Biochemist: The target is acylphosphatase from Bifidobacterium longum: MRQSANLVRKHIVVTGLVQGVGFRYFTVTQARRLGVQGWVRNCRDGSVELEAQGSSDAVQALVEQLAIGPRWSEVSHVAVHDMPIIDETARAFGVRQ

The starting minibinder is: SKKKFFSDFQKQQSKDWEKAKKTMTPEEFLRKSGEKLVKQAKEEGFTAEEFALAFVVMVGNLAVDAELDFSGINMPALKKEGLALFLANQ

Backbone model:
Amino acid sequence: MRQSANLVRKHIVVTGLVQGVGFRYFTVTQARRLGVQGWVRNCRDGSVELEAQGSSDAVQALVEQLAIGPRWSEVSHVAVHDMPIIDETARAFGVRQ
Amino acid sequence: SKKKFFSDFQKQQSKDWEKAKKTMTPEEFLRKSGEKLVKQAKEEGFTAEEFALAFVVMVGNLAVDAELDFSGINMPALKKEGLALFLANQ
Repeated sequence: MRQSANLVRKHIVVTGLVQGVGFRYFTVTQARRLGVQGWVRNCRDGSVELEAQGSSDAVQALVEQLAIGPRWSEVSHVAVHDMPIIDETARAFGVRQ
Repeated sequence: SKKKFFSDFQKQQSKDWEKAKKTMTPEEFLRKSGEKLVKQAKEEGFTAEEFALAFVVMVGNLAVDAELDFSGINMPALKKEGLALFLANQ
């Protein structure tokens, strides 16, 4: 039996021309479509930061979409790091202030 | 570039919203921001299609900044509104 063997949580930082271009909306939309839980926010340094938890395949698909970004963005780098899984059972992916 | 212009415009609009939200509704702020964007986008050489897509993004970004529910946003309707705004007084 296996279950959470596929479950991962990642801390992700996206840099480039990524604020003000609909990146948070794009991220929420993609994450919800993929069944990924977590949050996204704008950082004062101009980056977009998020935590994403879901199946390994879903989180990887999200990372691939973040590397593309919405039309008006210009993504320079996507930094991804593993982090511990947390209990997200009652929360949809959302914007964090 | 057009991407840089738009990113800078939107960053400034987010800062402006933080100041204006005490005295102005999101709807009025959006209307004023749309008037500014259309003028500056024309100076930057945007096509109507480019502007309409930027307009949709501007509305979405304000909805996020104003903590409004954006789950029901009608993107085709917003694109149509953006096209109409751009073409006005052409």

Structural biologist: Every structure and change in binding here is computed rather than measured.

Biochemist: The starting binder has no reliable placement on the target, so its contacts are unknown. In the model, does Phe6→Leu, in its first helix, tighten or loosen the complex?

Structural biologist: It tightens the modelled complex greatly, and this design becomes the reference, the one we build on and compare against. Leu6 rests against target Trp72, probably fitting where an aromatic ring is too bulky.

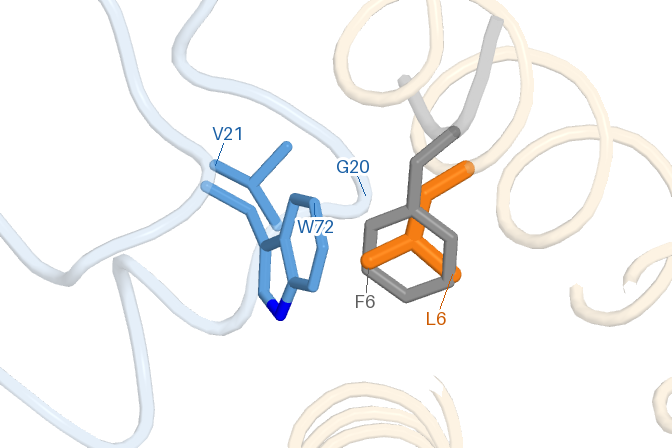
Phe6→Leu, with the old side chain gray, the new one orange, and target Gly20, Val21 and Trp72 blue. Here and below, any dashes link polar atoms that lie close in one sampled model; the description keeps to bonds found in a majority of the models.

Biochemist: In binder helix 3, Glu50 touches target Trp72, and Val64 meets target Arg24, Tyr25 and Val95. Does Glu50→Val with Val64→Thr weaken or strengthen the association?

Structural biologist: It sharply weakens the predicted association, leaving no convincing arrangement. A hydroxyl may suit Val64's site poorly, but either mutation could be responsible.

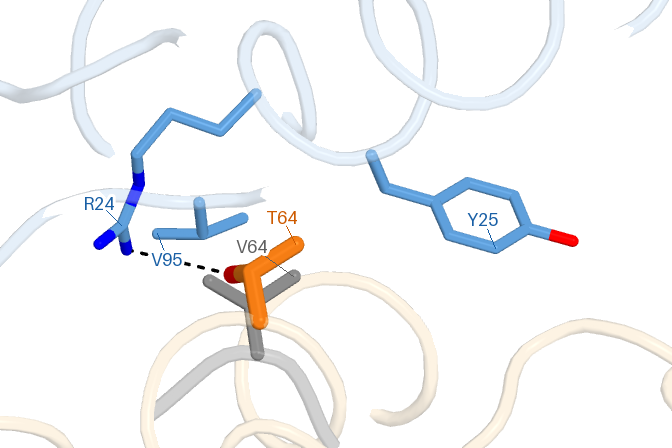
Val64→Thr beside target Arg24, Tyr25 and Val95.

Biochemist: Glu67, in a binder loop, grazes target Gln97. Might Glu67→Thr make this a weaker binder?

Structural biologist: Yes, far weaker in the prediction, with no dependable placement. So slight a contact doesn't explain the loss.

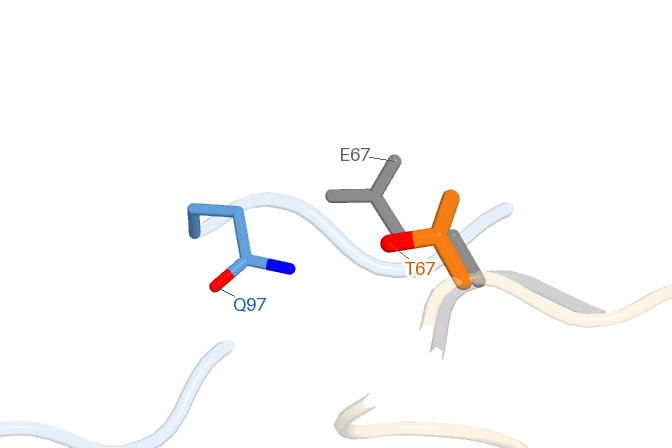
Glu67→Thr beside target Gln97.

Biochemist: Lys3, in binder helix 1, lies against target Trp72 and Glu74 and hydrogen-bonds to the backbone of target Ser73. Does Lys3→Glu leave binding unchanged?

Structural biologist: No, predicted binding falls steeply, and the binder's position becomes uncertain. Glutamate presumably loses that hydrogen bond and repels Glu74.

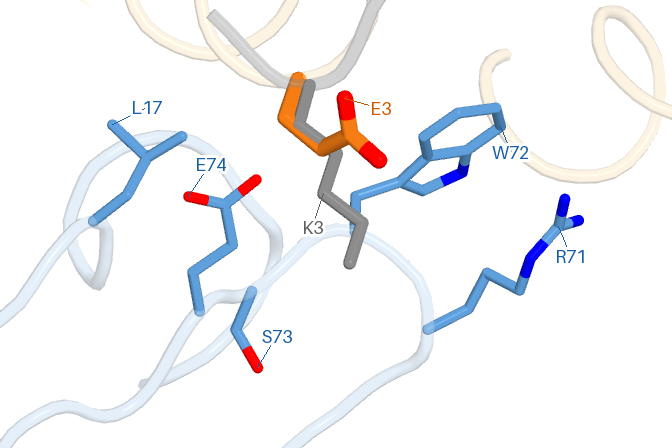
Lys3→Glu near target Trp72, Ser73 and Glu74.

Biochemist: Ala54, in binder helix 3, touches target Trp72. Does Ala54→Leu tighten or loosen the complex?

Structural biologist: It loosens the modelled complex greatly, and no clear binding mode remains. There may be too little room for leucine.

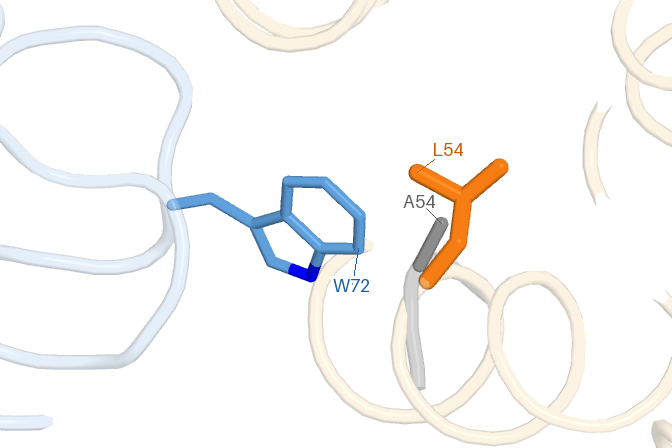
Ala54→Leu beside target Trp72.

Biochemist: Binder Leu6 contacts target Trp72, while Ile73, in a binder loop, contacts target Tyr25. Does Leu6→Trp with Ile73→Ser weaken or strengthen the association?

Structural biologist: It weakens the computed association severely, leaving no trustworthy contacts. Tryptophan may crowd position 6, as phenylalanine seems to, and serine gives up nonpolar surface, but their effects aren't separated.

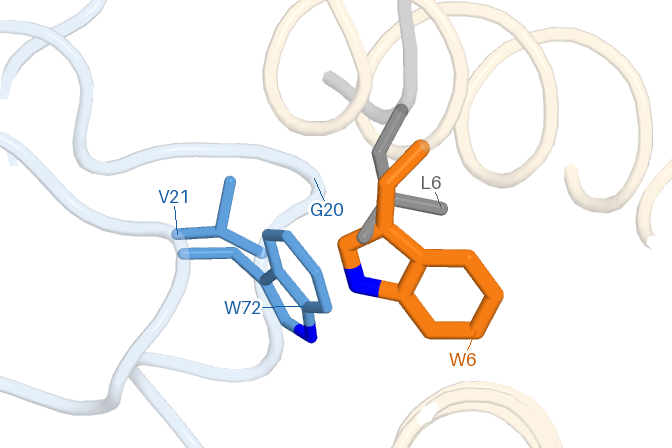
Leu6→Trp near target Gly20, Val21 and Trp72.

Biochemist: Phe70, in a binder loop, sits against target Tyr25 and Val28. Can you tell me whether Phe70→Leu makes a weaker binder?

Structural biologist: Yes, it is predicted to be weaker. Leucine reaches both residues, but probably covers this helical patch less well than the broad ring.

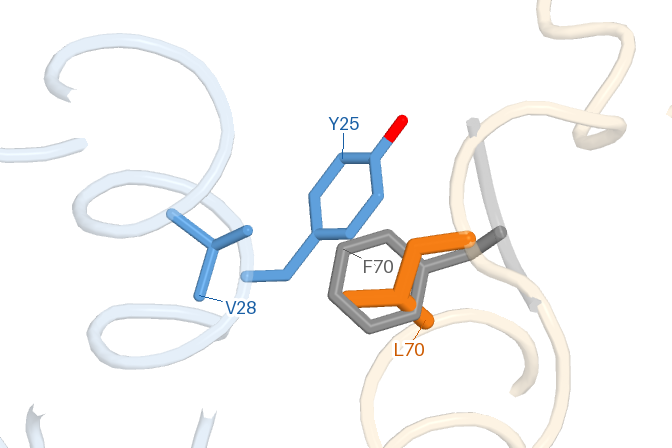
Phe70→Leu beside target Tyr25 and Val28.

Biochemist: Asp65, in binder helix 3, forms a salt bridge with target Arg24, and Met75, in helix 4, touches target Tyr25. Does Asp65→Gln with Met75→Trp leave binding unchanged?

Structural biologist: No, predicted binding drops a long way, with no settled placement. The lost charge pair, tryptophan's bulk, or both could account for it.

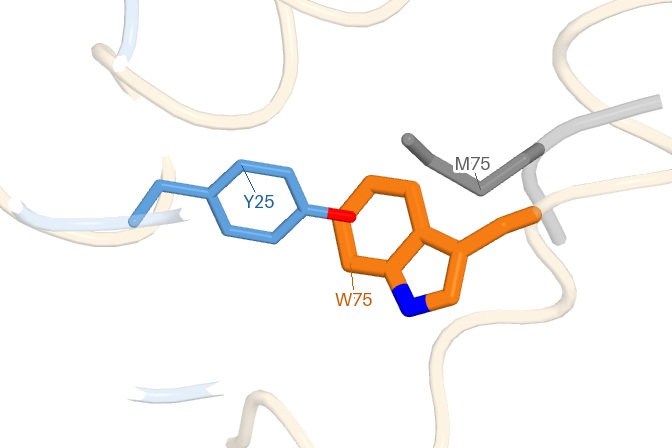
Met75→Trp beside target Tyr25.

Biochemist: Back at binder Ala54, against target Trp72, does Ala54→Ile tighten or loosen the complex?

Structural biologist: The modelled complex is much looser, and its geometry unreliable. Together with the leucine result, this suggests the position needs a small side chain.

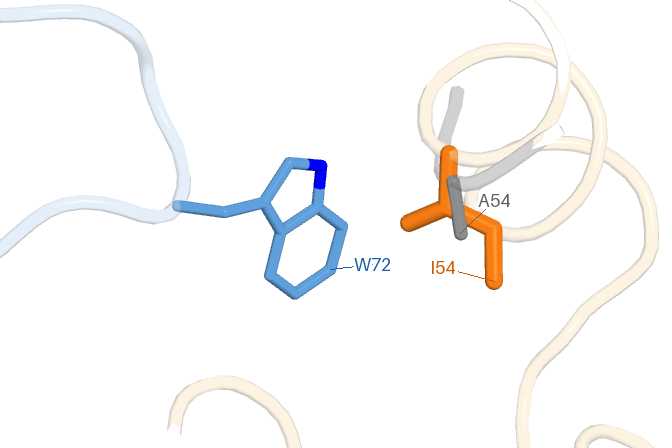
Ala54→Ile beside target Trp72.

Biochemist: Does Lys3→Tyr, replacing the lysine alongside target Trp72, Ser73 and Glu74, weaken or strengthen the association?

Structural biologist: It greatly weakens the predicted association, and the binder finds no definite position. A rigid, neutral ring probably cannot stand in for a flexible chain with a positive tip.

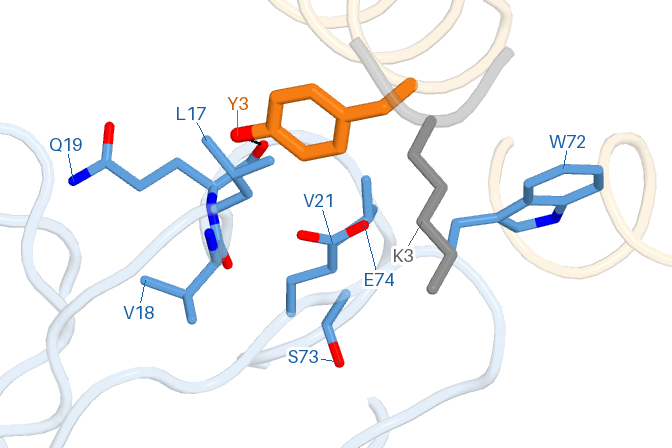
Lys3→Tyr near target Leu17, Trp72, Ser73 and Glu74.

Biochemist: Gln10, in binder helix 1, rests on target Gly20. I wonder whether Gln10→Asn makes a weaker binder.

Structural biologist: Not weaker; far stronger in the prediction, and this design is the new reference. Asn10 keeps the contact and adds a hydrogen bond to Gly20's backbone, although binder Glu50 leaves target Trp72. The shorter side chain seems to position its amide better against this loop.

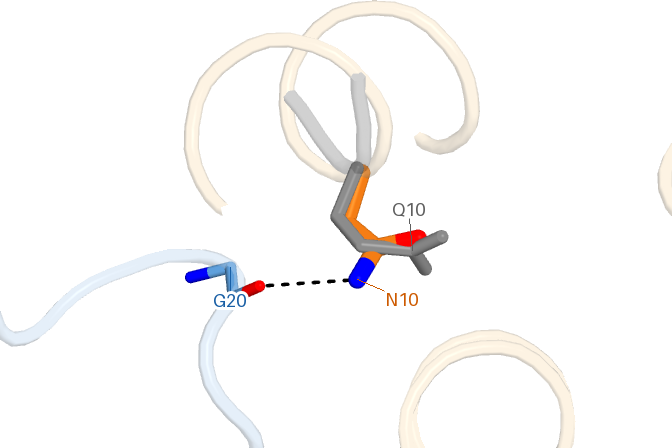
Gln10→Asn beside target Gly20.

Biochemist: Binder Lys3 still touches target Trp72 and Glu74 and bonds to Ser73's backbone. Does Lys3→Thr leave binding unchanged?

Structural biologist: No, computed binding goes down sharply. Thr3 touches those three and target Leu17, bonding to Trp72's backbone instead. Binder Lys2 and Glu50 gain contact with Trp72, while binder Ser7 loses Leu17. Like glutamate and tyrosine, threonine removes the positive charge near Glu74, a plausible common cause.

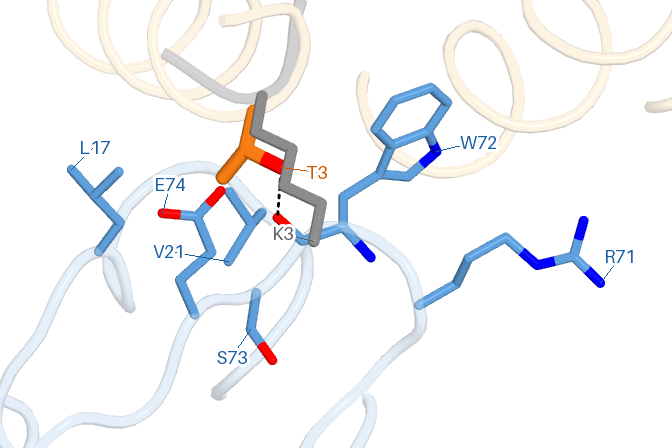
Lys3→Thr near target Leu17, Trp72, Ser73 and Glu74.

Biochemist: In binder helix 3, Leu53 leans on target Arg71 and Gly60 scarcely reaches target Tyr25. Does Leu53→Glu with Gly60→Val tighten or loosen the complex?

Structural biologist: It tightens the modelled complex, so both mutations enter the reference. Glu53 forms a salt bridge with Arg71 and touches target Trp72, while Val60 settles against Tyr25. Binder Glu49 also pairs with Arg71, and binder Glu50 regains Trp72 as Ala54 loses it. Charge pairing and fuller packing may both help, but neither is isolated.

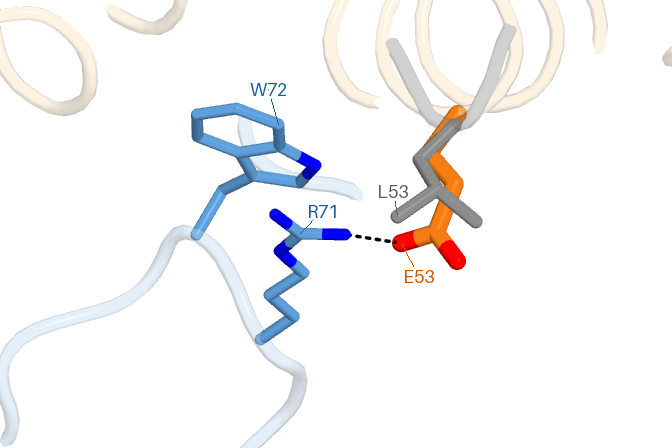
Leu53→Glu beside target Arg71 and Trp72.

Biochemist: With binder Glu50 on target Trp72 and binder Met75 on target Tyr25, does Glu50→Ile plus Met75→Ile weaken or strengthen the association?

Structural biologist: Neither appreciably, by prediction, so the reference stays. Binder Ile50, Ala54 and Val57 all contact Trp72, but Ile75 only brushes Tyr25, and binder Glu49 loses its bridge to target Arg71. Gains and losses may cancel.

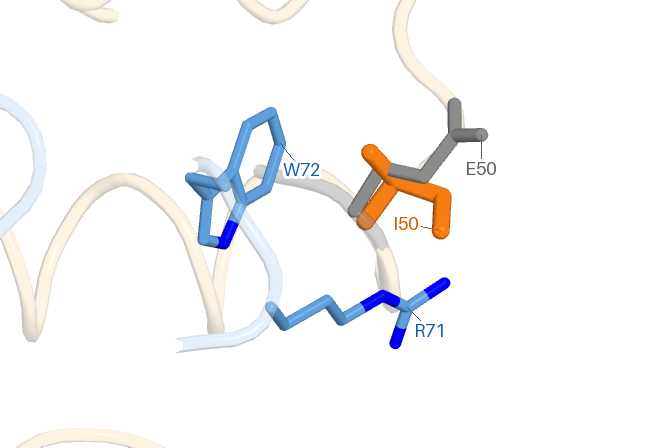
Glu50→Ile beside target Arg71 and Trp72.

Biochemist: Lys2, in binder helix 1, just skims target Trp72. Would Lys2→Gln make a weaker binder?

Structural biologist: Not weaker, just about equivalent in the model, and the reference keeps lysine. Glutamine's contact is equally faint, suggesting this position contributes little.

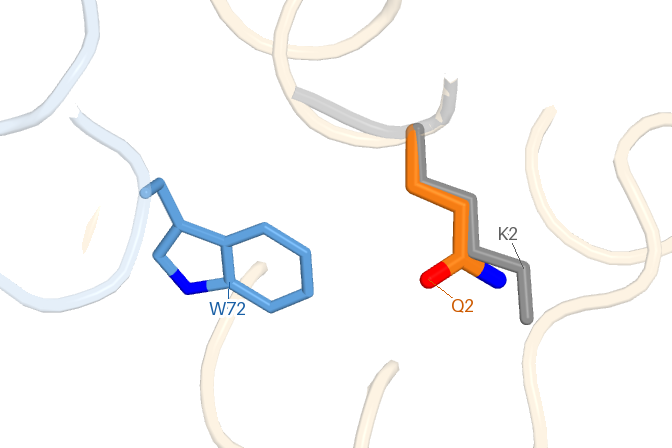
Lys2→Gln beside target Trp72.

Biochemist: Val57, in binder helix 3, contacts target Val21. Does Val57→Leu leave binding unchanged?

Structural biologist: Yes, predicted binding is essentially unchanged, so valine stays. Leucine keeps Val21 and also reaches target Trp72; the site apparently accommodates either nonpolar side chain.

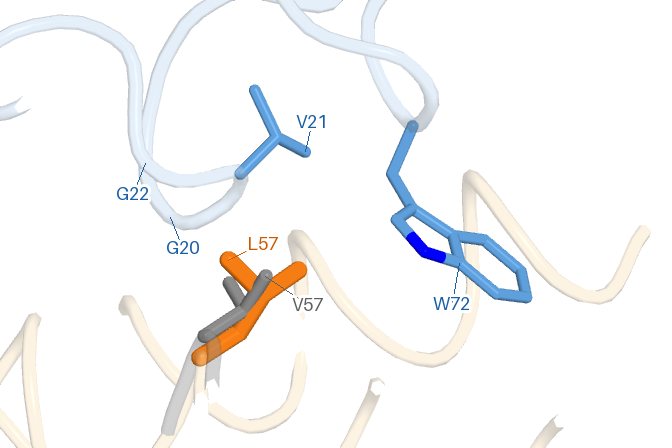
Val57→Leu near target Val21 and Trp72.

Biochemist: Which design ranks best overall?

Structural biologist: The one carrying Phe6→Leu, Gln10→Asn, Leu53→Glu and Gly60→Val. Its interface is confidently modelled, and it is predicted to bind far better than the start: SKKKFLSDFNKQQSKDWEKAKKTMTPEEFLRKSGEKLVKQAKEEGFTAEEFAEAFVVMVVNLAVDAELDFSGINMPALKKEGLALFLANQ

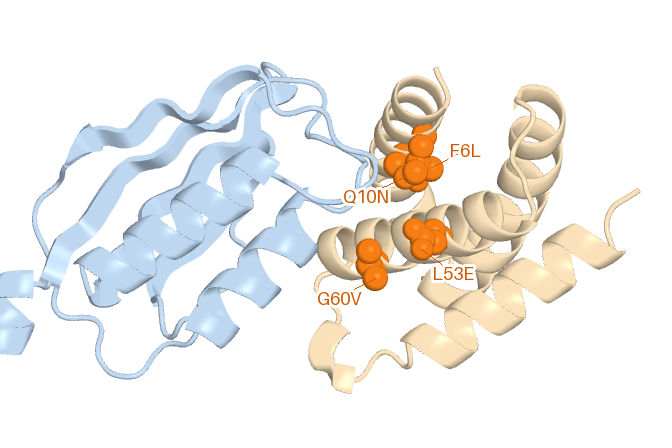
The whole final complex, with the target pale blue, the binder pale orange, and side chains that differ from the start as orange spheres.

Biochemist: What does this target want from a binder?

Structural biologist: Around the target's Trp72 loop, the predictions favor a binder with lysine at 3, a medium-sized aliphatic leucine at 6 and a small alanine at 54, with glutamates at 49 and 53 facing target Arg71. At the target's Gly20 and Val21, they favor asparagine's short amide at 10 and accept valine or leucine at 57.

On the target helix, the best design covers Tyr25 with nonpolar Val60, Phe70 and Met75, and meets Arg24 with Asn61's hydrogen bond, Val64's packing and Asp65's charge. Its Glu67 hydrogen-bonds to target Gln97. The preferences at binder positions 53, 60, 64, 65 and 75 rest on paired mutations, and those at 49 and 61 on contacts alone.

The predictions argue against aromatic bulk at 6, larger side chains at 54, losing the positive charge at 3, threonine at 67, and trading the ring at 70 for leucine.